A helical minibinder for MntR

A phenylalanine on a loop of MntR, a bacterial transcriptional regulator, stood out at a largely polar site, where it lay near a glycine–glutamate turn and parts of two helices. The binder was a miniprotein of 92 residues. All structures and binding effects here came from computation, so they are presumably reasonable estimates, but none was measured.

Target sequence: MQKKRVTQSQPRSLSNAYANSRSRNQHELAEDYVELIDDLIQQNGEARAVDLARHLGVSHVTVSKTIVRLKDAGLVNSQPYRSIFLTHKGRKLATLSRERHHVVARFLLKIGVPRKIAELDAEGIEHHASPATLTAMRKFIKTRS

Starting binder: MKEKLKKIEEEFDRRLKEVLEKADELPEEEIQKRFKKVEDYLQNKHFNIFENSKGLSEEEKKQARELFARLFKKLYKEVTKFEKKMEKKRNQ

Structure prediction before any mutation:
């Protein structure tokens, strides 16, 4: 029986990259949800699943499933017929996510991207920027030039 | 409804003040538990008001939402301030 060659390392390398990308996508989803929940609580005094579905453009079923995952991850508290609230861990994640968005958006503004586009692109970029990239962006924002 | 919301805000302010007065005297874990109790107070009052919200006018709903938004923001600001203070102490 012939063992798989170096090509199996490529499928395993691709599988590892895919697993890391899927983990990042789940983290990205969690960050978006806790940030929105935090915003809704501070803007409206409550965060309801129907409001999340409307703002995110997804079904109520999708929101409900995501909230269960966030609850299992210790990021939110939810009960039937009650507003969704963040745990301490969830609030910290929302704060970190918002800070990252701010850094990327300010970087884009400083390199000449119009505000509306900078905000939109920051949302997409912030989830994929490494700590090293964000550090470099923070340094650049502080330069006079 | 105005009187009910005013009483909620007054009680919240009293509870938050009591936590802040002890923030330097008690262990961090105990202060976090007390912040949690203030948060629970707000969450329960929010539930009680909006459980039967069909009996509220749109203006009454707006006033309640604005109050809770203000009080949650106030609470979380103080929690964050306290946590930053505690983090500095651990790093000394």

From the binder's second helix, Gln43 rested on that phenylalanine, target Phe85, and Phe47 on target Arg82. Binder His46 lay against target Glu46, hydrogen bonding to it and to the backbone of target Gly45. From the third helix, Phe68 covered target Gly45, Ala69 met target Gln43 and Asn44, Phe72 lay on target Ile41 and Phe85, and Tyr76 on target Arg91. Each candidate carried substitutions in the binder and was compared with the parent sequence, the best design up to that point.

Given histidine 46 to tyrosine, the first candidate was expected to fall far short of the parent sequence in binding. It had no reliable placement on the target. Tyrosine's longer ring probably could not reproduce the histidine's hydrogen bonds to target Gly45 and Glu46. The parent sequence was kept.

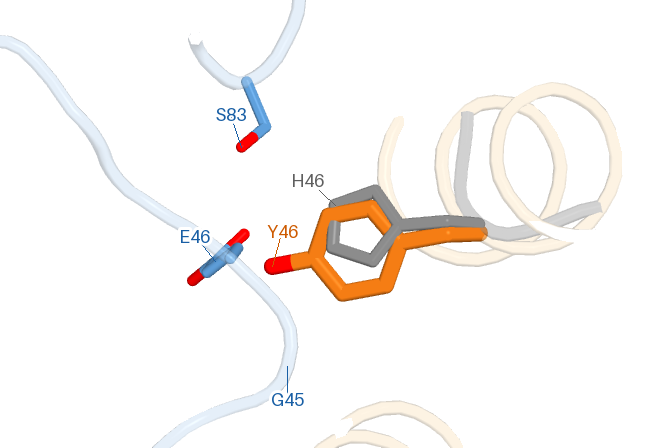
Histidine 46 to tyrosine, overlaid on the parent's pose near target Gly45, Glu46 and Ser83, with the old side chain gray, the new one orange and target residues blue. Throughout, dashed lines are the polar contacts of just the one model drawn; the text counts only contacts that most of the models share.

As for histidine 46 to lysine with alanine 69 to threonine, the binder was predicted to bind about as well as before. Lys46 formed a salt bridge with target Glu46, and Thr69 hydrogen bonded to the backbone of target Asn44. The pose shifted, bringing binder Gln32 to target His88 and Arg91 but lifting Phe68 off target Gly45 and Phe72 off target Ile41. Polar gains may have offset lost packing, and neither substitution was carried forward.

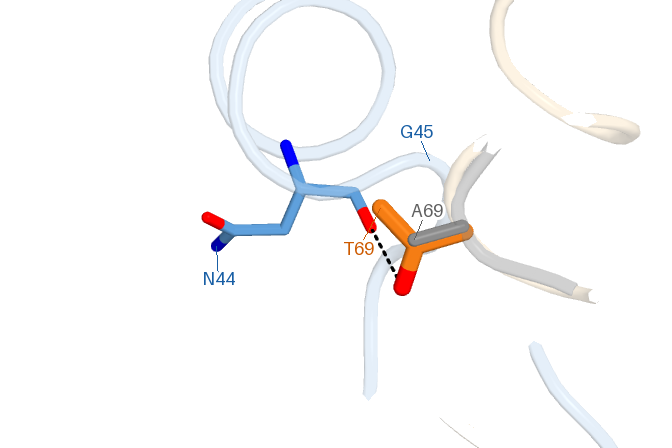
Alanine 69 to threonine near target Asn44 and Gly45, with the parent overlaid on the new pose.

In the modelled complex, alanine 69 to histidine was a strongly affinity-reducing substitution. No dependable pose emerged, and it was dropped. The alanine's methyl group had sat against target Gln43 and Asn44, in a space that probably could not take a ring.

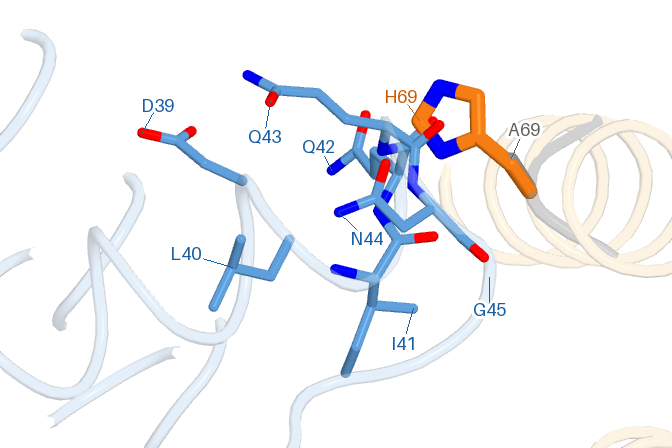
Alanine 69 to histidine, overlaid on the parent's pose beside target Gln43, Asn44 and Gly45.

Modelling suggested that, with histidine 46 to alanine and alanine 69 to serine, the binder lost much of its affinity. Its placement became uncertain. Alanine could not hydrogen bond to target Glu46 through its side chain, while serine added polarity beside target Asn44. Their effects could not be separated, and both were discarded.

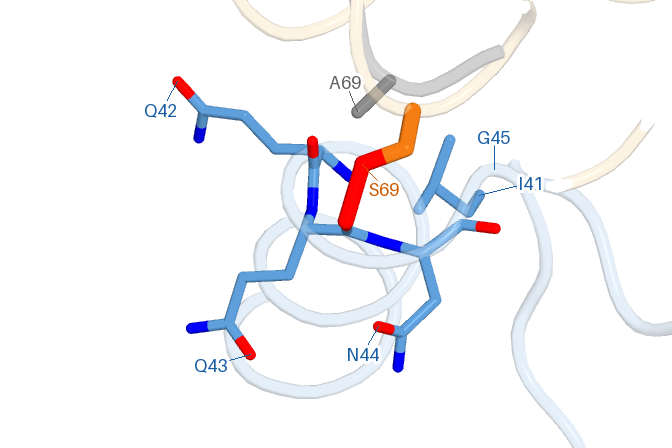
Alanine 69 to serine near target Gln43 and Asn44.

With phenylalanine 47 to tyrosine and phenylalanine 72 to leucine, the candidate was expected to trail the parent sequence by a wide margin. It found no convincing pose and was set aside. Leucine may have been too small to span target Ile41 and Phe85, but the hydroxyl added near target Arg82 arrived with it, so the cause stayed open.

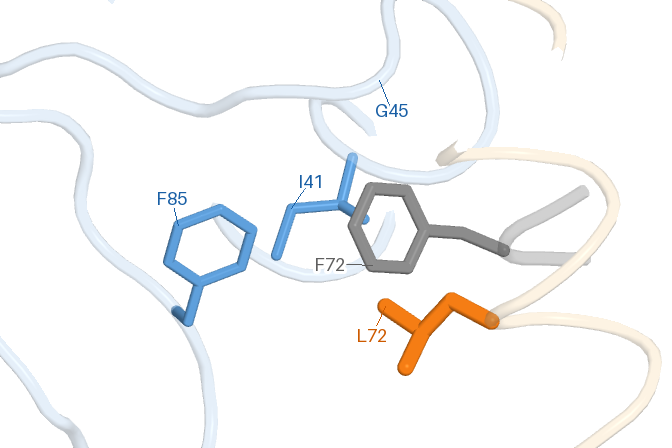
Phenylalanine 72 to leucine near target Ile41 and Phe85.

With glutamate 39 to glutamine and phenylalanine 47 to tyrosine, the binder ended up binding far better in the prediction. Glu39 had only grazed target Leu86, whereas Gln39 hydrogen bonded to its backbone, plausibly because an amide can donate a hydrogen bond and a carboxylate cannot. Tyr47 kept the contact with target Arg82 and also reached Phe85, and binder Thr80 gained a hydrogen bond to target Arg91. Credit belonged to the pair, and this candidate became the parent sequence. In hindsight, Leu72 looked the likelier problem in the preceding candidate.

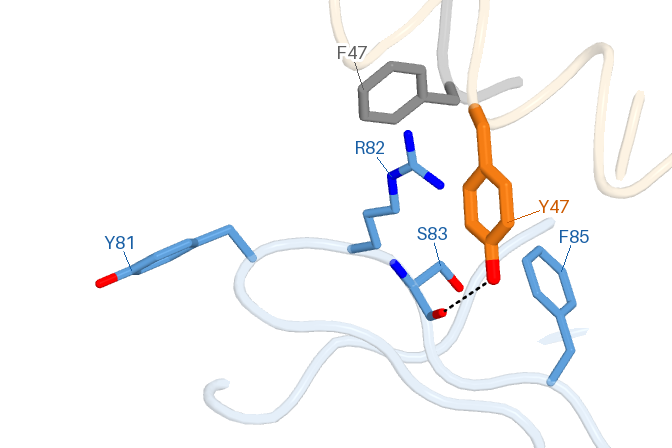
Phenylalanine 47 to tyrosine among target Tyr81, Arg82 and Phe85.

On the new parent, histidine 46 to tyrosine was computed to reduce affinity sharply. His46 had been hydrogen bonded to target Glu46 while resting against both it and Phe85. The tyrosine candidate could not be placed with confidence and was rejected, suggesting that an aromatic ring alone was insufficient here.

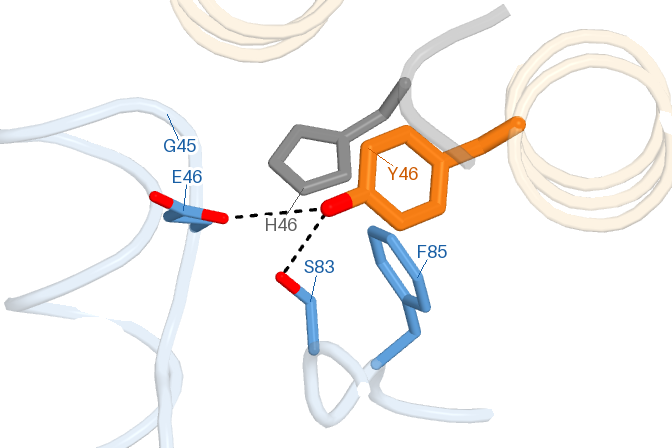
Histidine 46 to tyrosine near target Glu46 and Phe85.

Modelling indicated that, upon changing glutamine 32 to aspartate, the binder lost a great deal of affinity. Both side chains merely brushed target His88, so the contacts did not explain the loss. Gln32 stayed.

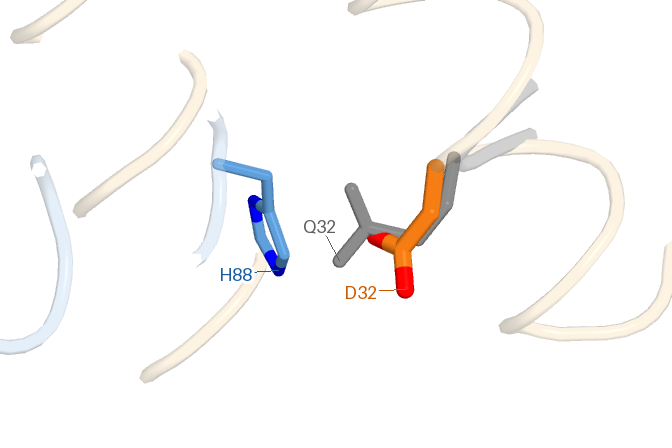
Glutamine 32 to aspartate near target His88.

Given phenylalanine 68 to leucine, the candidate was expected to bind far more weakly than the parent sequence. No trustworthy pose remained. Target Gly45, having no side chain, offered a patch of backbone that a flat ring probably covered better than branched leucine could. Phe68 was retained.

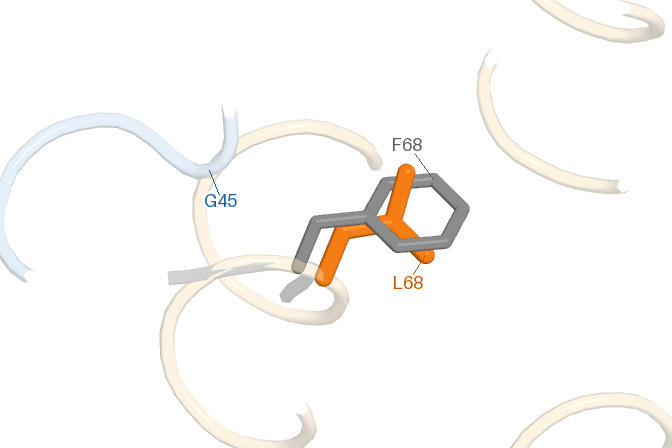
Phenylalanine 68 to leucine near target Gly45.

As for lysine 36 to glutamate with histidine 46 to tyrosine, predicted binding ended up far worse. The pose was again unreliable. Binder Lys36 had made no lasting target contact, and replacing His46 with tyrosine had already produced a large loss alone, so little could be learned about the charge reversal. Neither was kept.

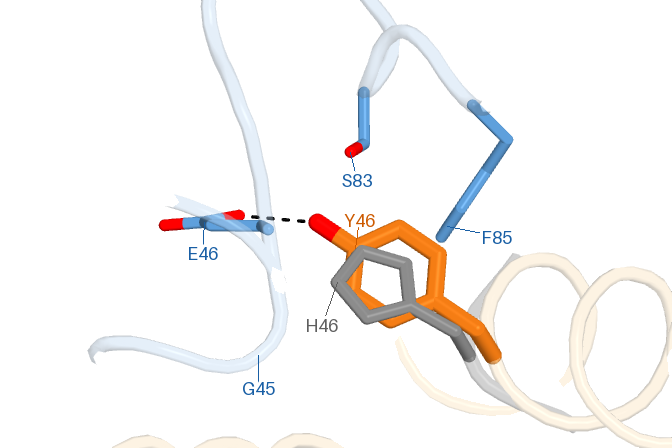
Histidine 46 to tyrosine near target Gly45, Glu46 and Phe85.

For the modelled complex, arginine 65 to tyrosine was a severely affinity-reducing substitution. Arg65, on the third helix, had lain against target Glu46 and formed a salt bridge with it. The tyrosine candidate had no settled pose and was discarded, presumably showing the value of a positive charge beside that carboxylate.

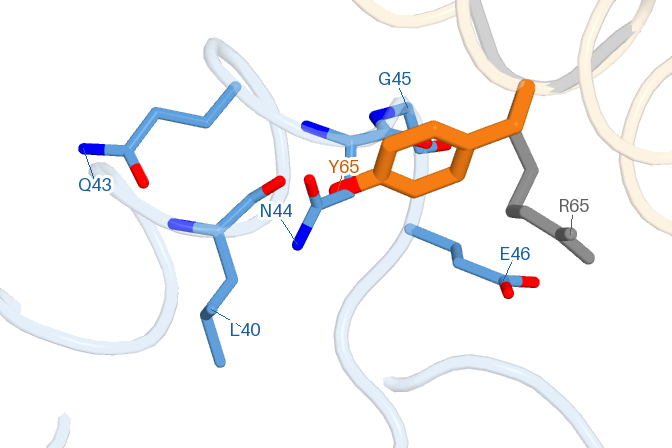
Arginine 65 to tyrosine, overlaid on the parent's pose near target Asn44, Gly45 and Glu46.

Modelling suggested that tyrosine 47 to leucine cost the binder much of its affinity. Leucine still touched target Arg82 but no longer reached Phe85. A broad aromatic face seemed to suit this loop better than a shorter aliphatic group, and Tyr47 stayed.

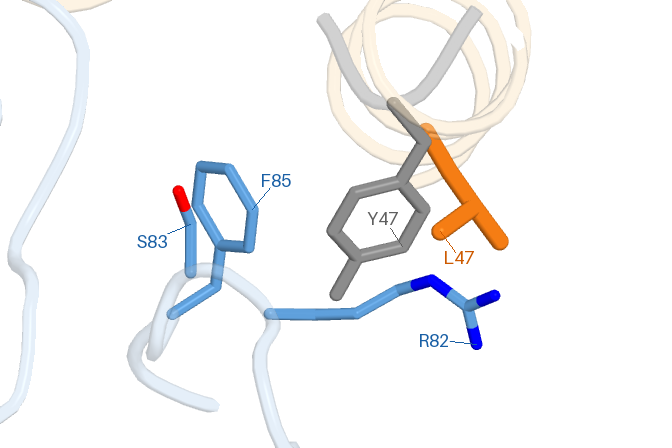
Tyrosine 47 to leucine near target Arg82 and Phe85.

Given glutamine 43 to leucine, the candidate was expected to fall well below the parent sequence in binding, a large loss. It had no credible placement and was dropped. Binder Gln43 had rested on target Phe85, which might seem a good partner for leucine, but the glutamine's length or polar tip apparently mattered more than added hydrophobicity.

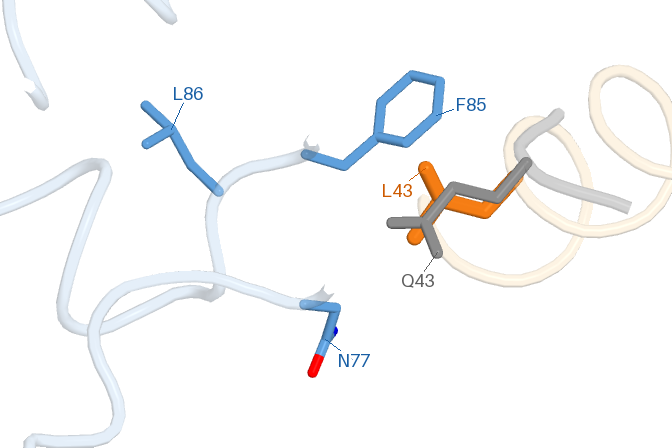
Glutamine 43 to leucine near target Asn77, Phe85 and Leu86.

As for histidine 46 to arginine, the binder was predicted to bind worse. Arg46 made a salt bridge with target Glu46, but the pose moved. Binder Gln32 gained hydrogen bonds to target His88 and Arg91, while Gln39 traded its bond to target Leu86 for contact with Phe85. Binder Tyr47 left target Phe85, and binder Glu51 lost its salt bridge to target Arg82. As with lysine earlier, a long cation seemed to pair with the glutamate at the price of displacing the binder. His46 was kept.

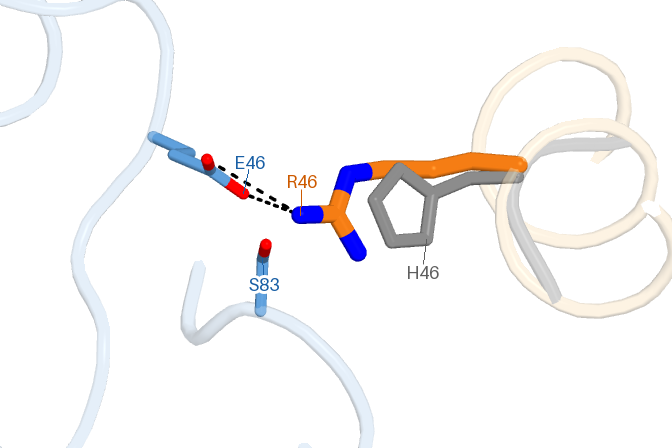
Histidine 46 to arginine near target Glu46 and Ser83, with the parent overlaid on the new pose.

In the computed complex, glutamate 83 to aspartate was an affinity-enhancing substitution. Either acid, on the binder's third helix, hydrogen bonded to target His88. With aspartate, binder Gln32 also bonded to His88 and binder Gln43 to target Asn77. Binder Tyr47 left target Phe85 and now lay on Tyr81, and Glu51 gave up its salt bridge to target Arg82. The shorter side chain may have let the binder settle closer around His88. This candidate became the parent sequence.

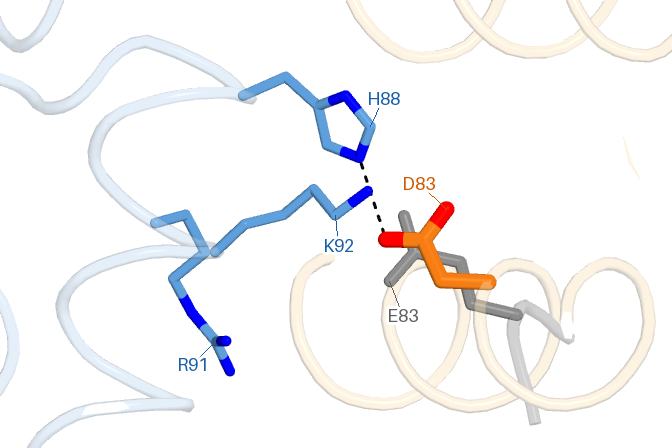
Glutamate 83 to aspartate near target His88, Arg91 and Lys92.

Modelling suggested that, upon changing histidine 46 to tyrosine in this parent, the binder lost affinity heavily. The hydrogen bond to target Glu46 gave way to glancing contact with Glu46 and Ser83. Binder Phe68, Ala69 and Asp83 also parted from target Gly45, Asn44 and His88, respectively, as though the larger ring held the surfaces apart. The substitution was rejected.

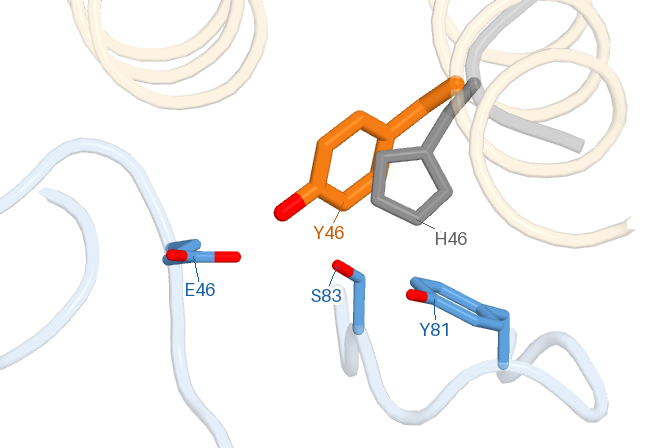
Histidine 46 to tyrosine near target Glu46, Tyr81 and Ser83, with the parent overlaid on the new pose.

Given tyrosine 47 to phenylalanine and glutamine 63 to glutamate, the candidate was expected to fall short of the parent sequence. The ring at binder position 47 moved from target Tyr81 to Arg82, while position 63 made no persistent target contact in either form. The missing hydroxyl was a plausible cause, but an effect of the added charge could not be excluded. Neither was adopted.

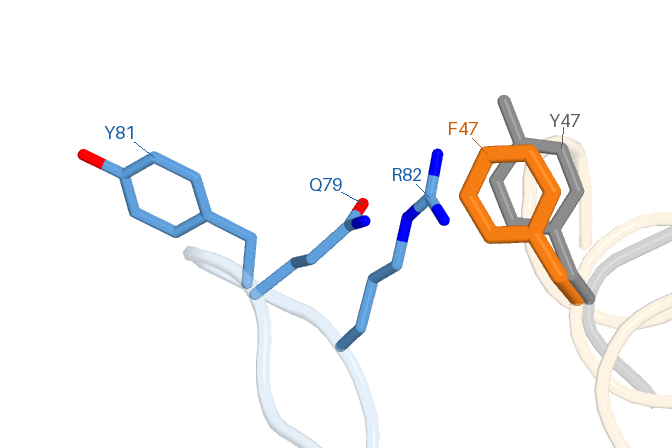
Tyrosine 47 to phenylalanine near target Gln79, Tyr81 and Arg82.

As for lysine 36 to glutamate alone, the binder ended up with weaker predicted binding. Lys36 had no regular target partner, and Glu36 only skimmed target His88. Binder Tyr47 and Glu51 regained target Phe85 and Arg82, but binder Gln32 and Asp83 lost their hydrogen bonds to His88, and Gln43 its bond to target Asn77. An extra acid may have disturbed the polar arrangement around His88. Lys36 stayed.

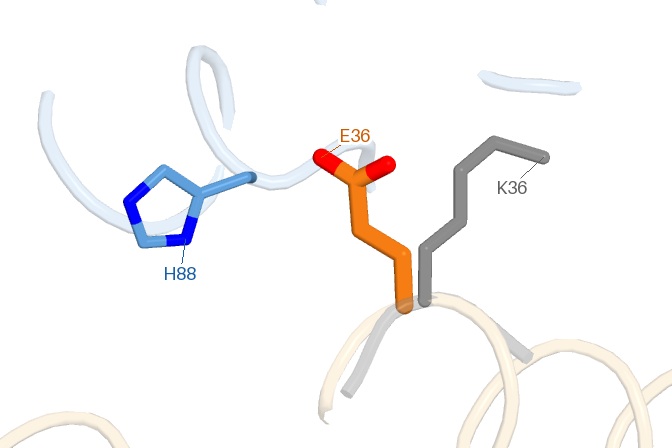
Lysine 36 to glutamate near target His88.

The best design overall carried glutamate 39 to glutamine, phenylalanine 47 to tyrosine and glutamate 83 to aspartate. It was predicted to bind far better than the starting binder, with a confidently modelled interface.

Final binder: MKEKLKKIEEEFDRRLKEVLEKADELPEEEIQKRFKKVQDYLQNKHYNIFENSKGLSEEEKKQARELFARLFKKLYKEVTKFDKKMEKKRNQ

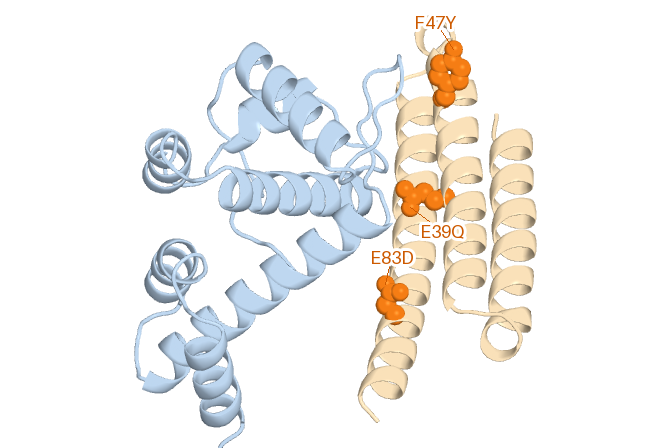
The final complex, with the target pale blue, the binder pale orange and the side chains that differ from the start as orange spheres.

For this target, the predictions favored aromatic packing surrounded by closely fitted polar groups. The aromatic binder residues were Phe68 over target Gly45, Phe72 on target Ile41 and Phe85, Tyr47 on the loop bearing target Tyr81, and Tyr76 on target Ile41, Gln42 and Arg91, though Tyr76 was never varied. Target Glu46 was best served by a compact hydrogen-bonding histidine at binder position 46 and a positive arginine at 65, and target Asn44 by a small residue at 69. Glutamines at binder positions 32, 39 and 43 reached target His88, the Leu86 backbone and Asn77, respectively, while a short acid at 83 met His88 and Thr80 met target Arg91.

The predictions argued against tyrosine at binder positions 46 and 65, arginine at 46, histidine at 69, and acids at 32 and 36. They also disfavored leucine at 43, 47 and 68, and probably at 72, although that substitution was never tried alone.